# Mutational analysis of a minibinder against a Tetrahymena thermophila carboxymuconolactone decarboxylase family protein

Target sequence: MTEQKQKQVFEKIEKHFGFLPNLFKNFDGFPVGAEAFATFASLIIEHTPENKLPLLQPEIEYLGVKTSEENQCKYCQTHHQTALQQLLKDASNTIPENKRAALDNLAHIIAKEPHKAGNDVLKNKFKEAGYTDAQFKHAVMVVNVFCVSNRWNLANSTGIEENFNLIYKLG

Starting minibinder: SSTEKEDVAFIKELAKDPEFREAFKRQIFKGKIDDKEFLKKKYDPETTERIIEIIERWIRFFNFFSSLSFLFQ

Folding the sequences together gives this model.
Amino acid sequence: MTEQKQKQVFEKIEKHFGFLPNLFKNFDGFPVGAEAFATFASLIIEHTPENKLPLLQPEIEYLGVKTSEENQCKYCQTHHQTALQQLLKDASNTIPENKRAALDNLAHIIAKEPHKAGNDVLKNKFKEAGYTDAQFKHAVMVVNVFCVSNRWNLANSTGIEENFNLIYKLG
Amino acid sequence: SSTEKEDVAFIKELAKDPEFREAFKRQIFKGKIDDKEFLKKKYDPETTERIIEIIERWIRFFNFFSSLSFLFQ
Repeated sequence: MTEQKQKQVFEKIEKHFGFLPNLFKNFDGFPVGAEAFATFASLIIEHTPENKLPLLQPEIEYLGVKTSEENQCKYCQTHHQTALQQLLKDASNTIPENKRAALDNLAHIIAKEPHKAGNDVLKNKFKEAGYTDAQFKHAVMVVNVFCVSNRWNLANSTGIEENFNLIYKLG
Repeated sequence: SSTEKEDVAFIKELAKDPEFREAFKRQIFKGKIDDKEFLKKKYDPETTERIIEIIERWIRFFNFFSSLSFLFQ
């Protein structure tokens, strides 16, 4: 019975955000999908005291922006750009140009041309920017999570929430 | 959701006041609440609490992808 499970999942989300985000509304009738997506994303994207991740939060959001640009997902791009801009208010979160170039290339290859990543070509180029093997593996998984969200939102024509529209109109 | 629309309408009305608009916008884009005393001086306690809750919830939502672990505790 998915109806009771859906109620539990959606109520937690509504309590946390104050409403049900459009991305999650699209899981109506398919609550295991909402759980699967949230589990995958939270483990790969979210730093917590219990789960410190190899990449820094600005690098994760930067990959979110670039992956969403590659896949042409405005819903996801809006979220990632907003989160990245908030992080960049702190100058210590600035990403050096050589690392940005490496992130750009990784996002492009994994999102659009993953068949060209093999034989360590992508990995070695990424590590030339000063990244570790663990950071490479994490970066690939970050792009994969965001491709999942990009494709989900595109397949469901997910609309940008009105609070985003209001905030950008005010600013 | 209807709660989002109600909160958007609420903030839109308050944002007609330039002082509120600039303070609200600044805190949202900064990603944290830093001017509770301004709100307390300007609005009654119930309105102030609602504004603070909206700012906190919207900041979490704008950082959506980094705010999902609550589903698992």

All structures and binding changes described here came from computational prediction, not from measurement.

## F29I and F62M

This candidate was predicted to be neutral, and the starting design remained the current lead. Binder Ile29 exchanged the phenylalanine's contacts with target Ile167 and Tyr168 for one with Lys89. Binder Met62 lost target Asn163 but still rested against Thr82, Phe164 and Ile167, suggesting that a flexible nonpolar side chain could serve this largely hydrophobic patch.

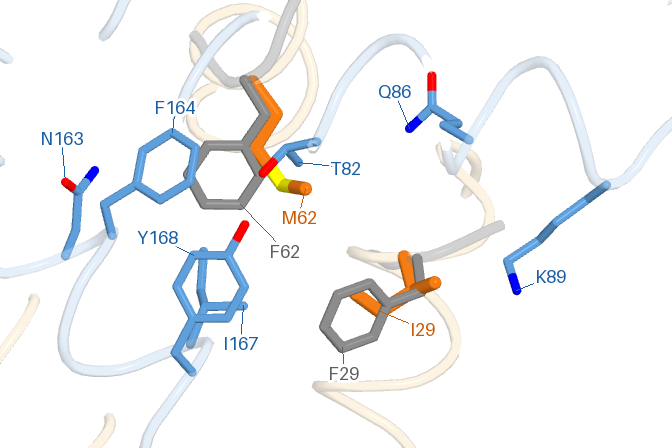
Binder mutations F62M and F29I near target Thr82, Lys89, Phe164, Ile167 and Tyr168, with old side chains gray, new ones orange and target residues blue. In every panel, a dashed line is a polar contact in that particular model; only those that persist from model to model count as bonds in the text.

## S2F and F64M

Predicted affinity increased greatly with S2F and F64M, and this candidate became the current lead. Binder Phe2 only grazed target Gly18, where serine had made no lasting contact. Binder Met64 kept the phenylalanine's partners, target Phe17, Pro21, Leu23, Phe24 and His79, while binder Leu68 gained target Phe17 and Ala38. Methionine's flexibility may have let the loop settle better, but neither mutation was tested alone.

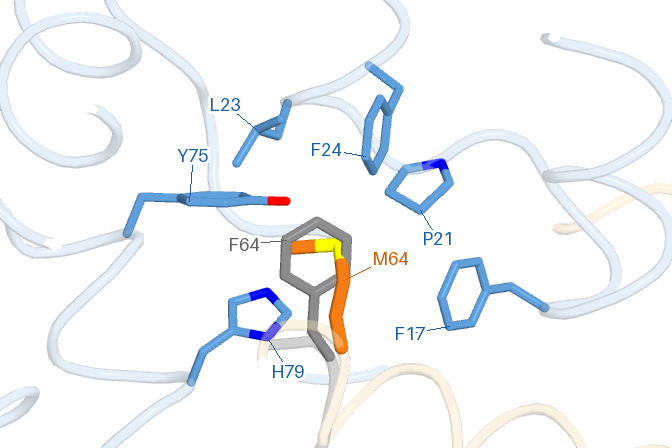
Binder mutation F64M among target Phe17, Pro21, Leu23, Phe24 and His79.

## F62L and F72I

These mutations were predicted to be harmless but brought no gain, so they were not retained. Binder Leu62 held target Phe164 and Ile167 while releasing Thr82 and Asn163. Binder Ile72 kept target Thr39, and its neighbor Leu71 took over the contact with target Ala38. Neither position appeared to require an aromatic ring.

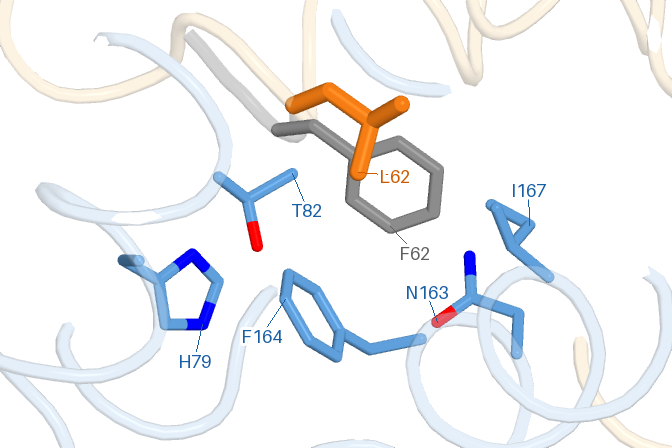
Binder mutation F62L beside target Thr82, Asn163, Phe164 and Ile167.

## F29R and F65G

The candidate carrying F29R and F65G was expected to be a much weaker binder than the current lead. Binder Phe65 had filled a pocket formed by target Leu23, Phe37, His79, His80, Phe146 and Ser149, whereas glycine merely brushed Ile45 and Glu46. Binder Arg29 replaced packing against target Ile167 and Tyr168 with a hydrogen bond to the Gly171 backbone. The emptied pocket was the likelier cause, since position 29 had already tolerated losing those contacts.

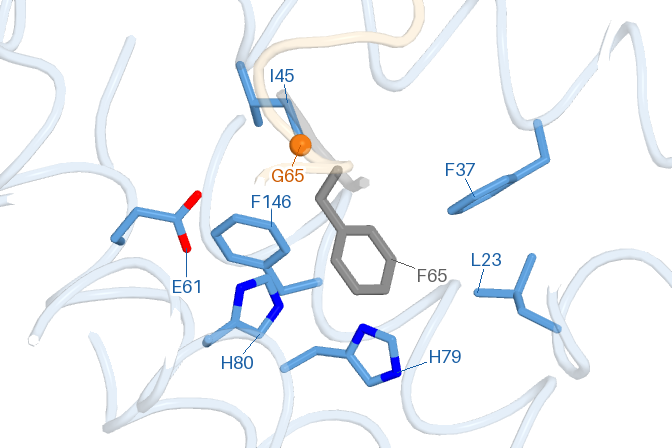
Binder mutation F65G with target Leu23, Phe37, His79, His80 and Phe146.

## R57A and F65V

Together, R57A and F65V were computed to be strongly unfavorable and were discarded. Binder Ala57 scarcely reached target Phe17 and Gly18, against which arginine had lain. Binder Val65 contacted target Ile45, His80 and Phe146, but missed Leu23, Phe37, His79 and Ser149. A small hydrophobic residue probably could not fill this pocket, although shortening position 57 may also have contributed.

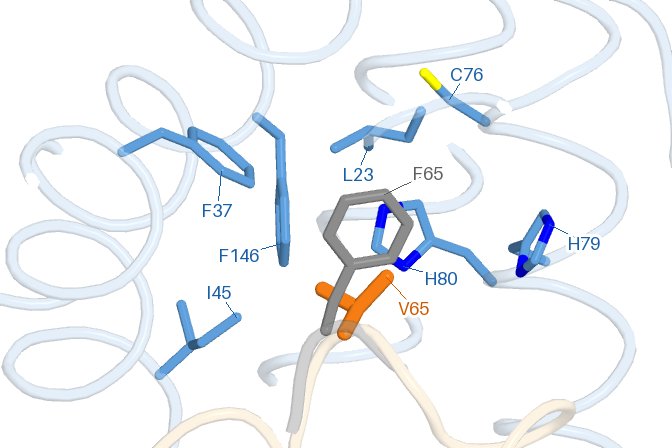
Binder mutation F65V with target Leu23, Phe37, Ile45, His80 and Phe146.

## W58T and F62Q

Predicted affinity decreased sharply for this pair, leaving the current lead in place. Binder Trp58 had covered target Asn163, Leu166 and Ile167, but threonine made no persistent contact. Binder Gln62 kept target Thr82 and formed a hydrogen bond with Gln86, giving up Asn163, Phe164 and Ile167. One new polar interaction apparently could not offset so much lost nonpolar packing.

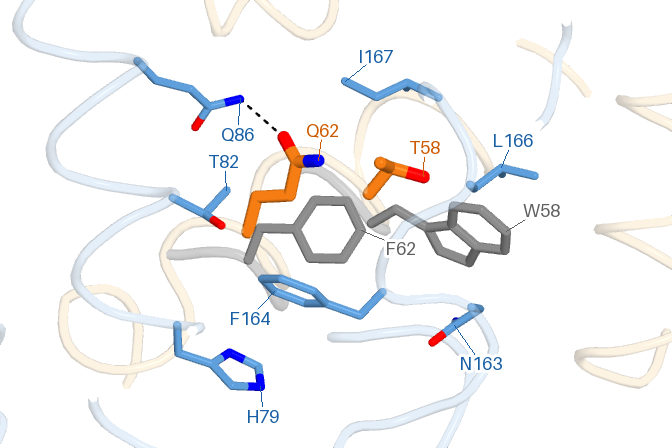
Binder mutations F62Q and W58T near target Gln86, Phe164, Leu166 and Ile167.

## K12V and K25W

This combination was predicted to be highly deleterious and was not carried forward. Binder Lys12 had packed against target Leu166, while valine only skimmed Ile167 and Leu170. At binder position 25, tryptophan moved the contact from target Leu170 to Ile167 and Gly171, and binder Phe29 lost target Ile167 and Tyr168. The long, flexible lysines may have suited this surface better than a short branch or a bulky ring.

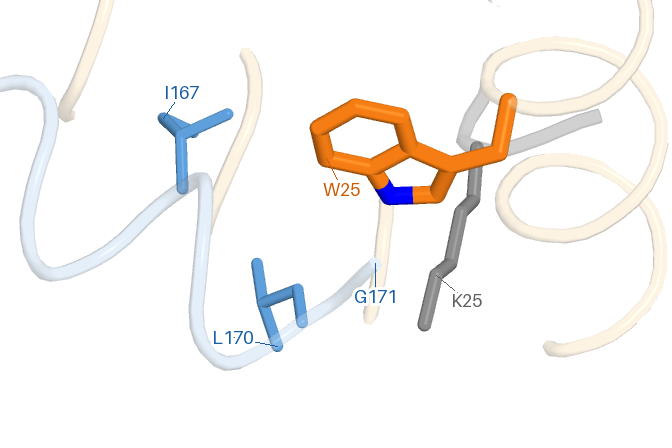
Binder mutation K25W beside target Ile167, Leu170 and Gly171.

## F24L and F72L

Predicted affinity was essentially unchanged by the two leucines, and the current lead was kept. Binder Leu24 contacted target Ile167 where phenylalanine had contacted Leu170. Binder Leu72 retained target Thr39, and binder Leu71 again picked up target Ala38. A medium-sized hydrophobic side chain seemed sufficient at both sites.

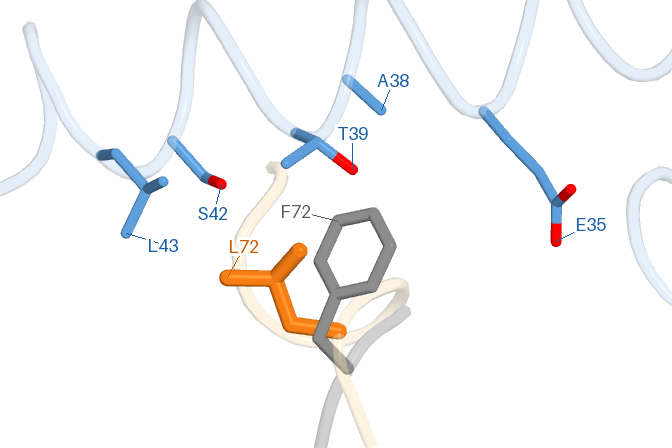
Binder mutation F72L near target Ala38, Thr39 and Ser42.

## F61M and F62T

F61M with F62T was predicted to be harmful and was set aside. Binder Met61 preserved the phenylalanine's packing against target Phe19, Pro21, His79, Glu161 and Phe164, but lost Phe17, Asn163 and a backbone hydrogen bond to His79. Binder Thr62 gained a hydrogen bond to target Gln86 while losing Asn163 and Ile167. Both mutations reduced the packing surface, and either could have been responsible.

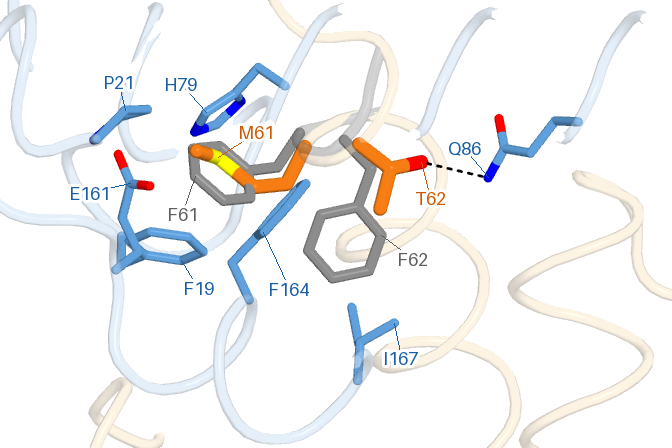
Binder mutations F61M and F62T among target Phe19, Pro21, His79, Gln86 and Phe164.

## F61L and S67Y

A much weaker binder was expected from F61L and S67Y, so the current lead stood. Unlike phenylalanine, binder Leu61 reached neither Phe17 nor His79 of the target. Binder Tyr67 leaned against target His16 without the hydrogen bonds that serine had made to it, and binder Leu68 lost target Phe17 and Ala38. Incomplete filling at position 61 and lost polar anchoring at position 67 were both plausible causes.

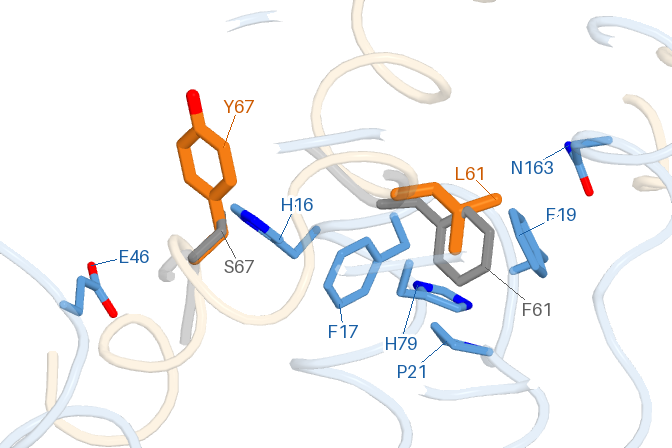
Binder mutations F61L and S67Y near target His16, Phe17, Phe19, Pro21 and His79.

## L68K and F70Y

This candidate was computed to be very unfavorable and was rejected. The binder shifted on the target, and its Lys68 lay against target His16 and Glu46, away from the leucine's nonpolar partners Phe17, Phe24 and Ala38. Binder Phe70 had packed against target Lys12, Ile13, His16 and Phe17, whereas tyrosine made only glancing contacts. Adding a charge and a hydroxyl to this hydrophobic face probably disfavored the original placement.

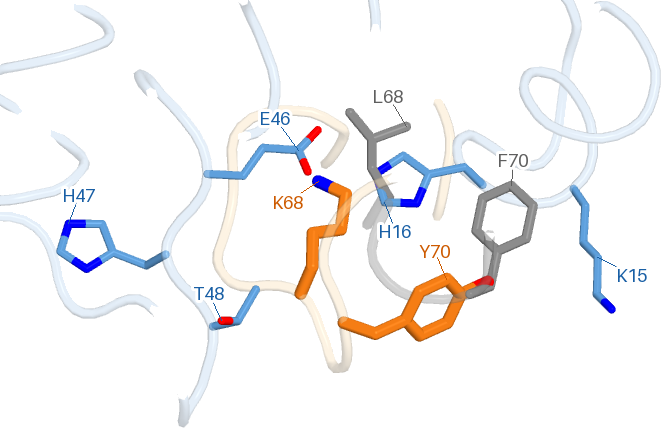
Binder mutations L68K and F70Y near target Lys15, His16, Glu46, His47 and Thr48, with the old binder laid onto the new pose.

## K30W and S67N

K30W and S67N were predicted to be beneficial, and both were carried forward in the current lead. Binder Trp30, like the lysine before it, made only marginal contact with target Gln86. Binder Asn67 kept a side-chain hydrogen bond to target His16, although the backbone one disappeared. These contacts did not explain the improvement or show which mutation produced it.

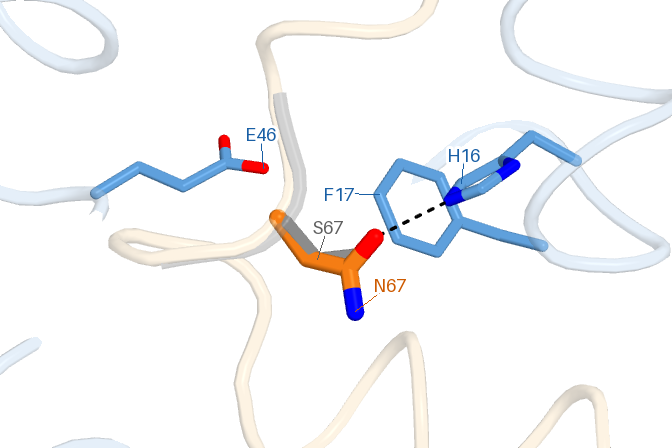
Binder mutation S67N beside target His16, Phe17 and Glu46.

## K25F and Q73R

Predicted affinity decreased with K25F and Q73R, and neither was kept. Binder Phe25 added target Ile167 to the lysine's contacts with Leu170 and Gly171, but binder Ala15 and Phe24 both lost target Leu170. Binder position 73 had no stable contact as either glutamine or arginine. As with tryptophan, a ring at position 25 may have disturbed its neighbors' packing.

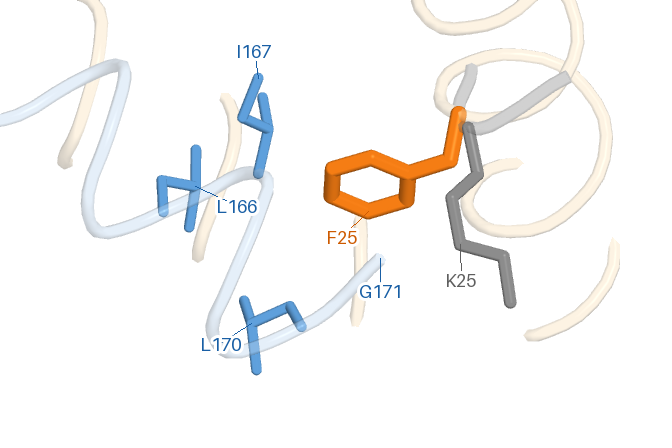
Binder mutation K25F beside target Leu166, Ile167, Leu170 and Gly171.

## R57E and F61L

This pair was predicted to be severely deleterious and was dropped. The candidate could not be placed reliably on the target, so no new contacts could be assigned. In the current lead, binder Arg57 and Phe61 both touched target Phe17, and Phe61 reached across to His79 and Phe164. The result was consistent with a preference for phenylalanine at position 61, although the charge reversal at position 57 could also have mattered.

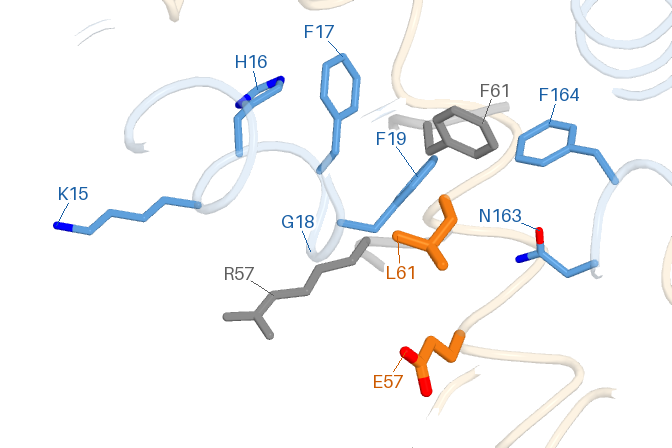
Binder mutations F61L and R57E with target Phe17, Gly18, Phe19, Asn163 and Phe164.

## F24A and F72L

The candidate with F24A and F72L was expected to be a weaker binder and did not replace the current lead. Binder Ala24 lost the contact with target Leu170 and found no other, while binder Leu72 again kept target Thr39. Because F72L had been tolerated alongside F24L, albeit in an earlier lead, the loss of hydrophobic bulk at position 24 was the more probable cause.

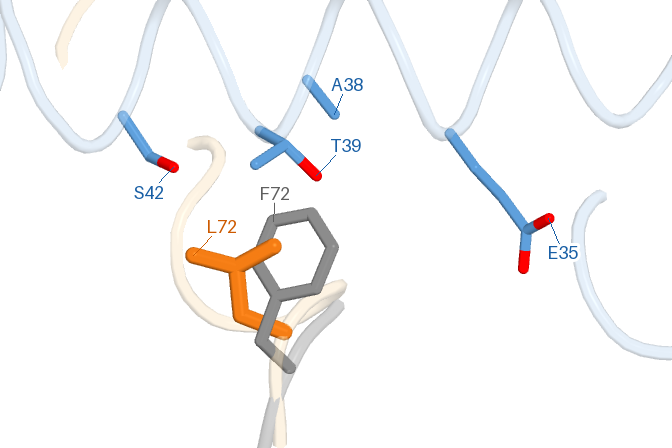
Binder mutation F72L near target Glu35, Ala38, Thr39 and Ser42.

## E4L

On its own, E4L was predicted to be helpful, and it joined the current lead. Binder Glu4 had packed against target Phe19 and hydrogen-bonded to the backbone of Glu162 and Asn163. Leucine gave up those bonds and packed against Phe19, Glu161 and Asn163. The gain may have come from better nonpolar contact and from removing a negative charge near two target glutamates.

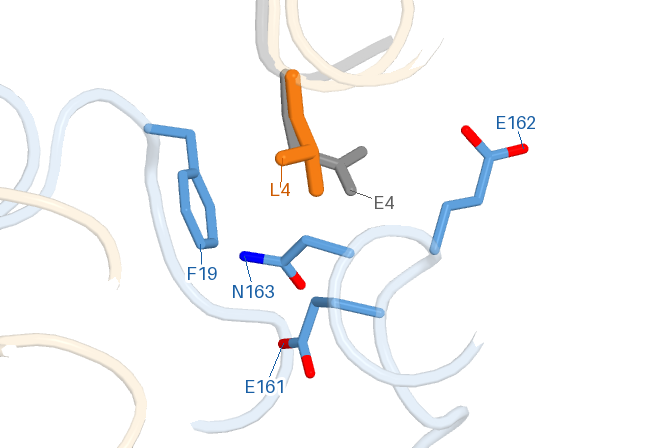
Binder mutation E4L beside target Phe19, Glu161, Glu162 and Asn163.

## The final design and the target's preferences

The best design combined S2F, E4L, K30W, F64M and S67N. Its interface was modelled with confidence, and its predicted binding was far stronger than that of the starting design.

Final sequence: SFTLKEDVAFIKELAKDPEFREAFKRQIFWGKIDDKEFLKKKYDPETTERIIEIIERWIRFFNMFSNLSFLFQ

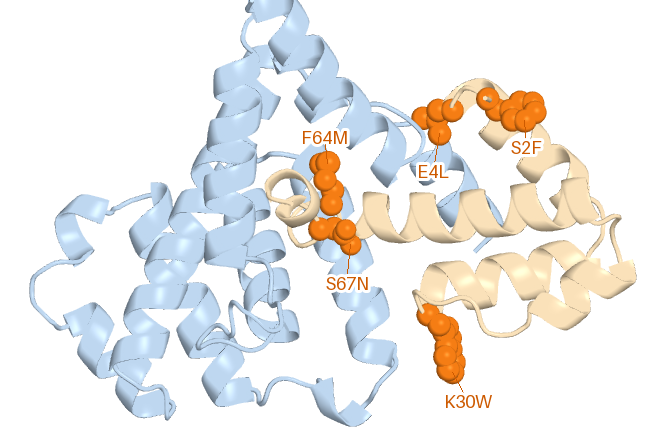
The final complex, with the target pale blue, the binder pale orange and side chains that differ from the start shown as orange spheres.

Although most preferences were inferred from paired mutations, the predictions favored a hydrophobic core built on binder Phe61, between target Phe17, His79 and Phe164, and binder Phe65, in the pocket lined by target Phe37, His80 and Phe146. Every candidate with a smaller residue at either position fared worse. Around this core they favored binder Trp58 over target Leu166 and Ile167, and nonpolar Met64, Leu68 and Phe70 near target Phe17. Binder positions 24, 62 and 72 accepted medium or large hydrophobic side chains.

At the edges, the predictions favored leucine at binder position 4, a small hydrogen-bonding residue at 67 facing target His16, and retention of binder Lys12, Lys25 and Arg57. Changes to avoid included shrinking the core aromatics, placing alanine at 24 or a ring at 25 or 67, and introducing polar or charged groups at 58, 62, 68 or 70.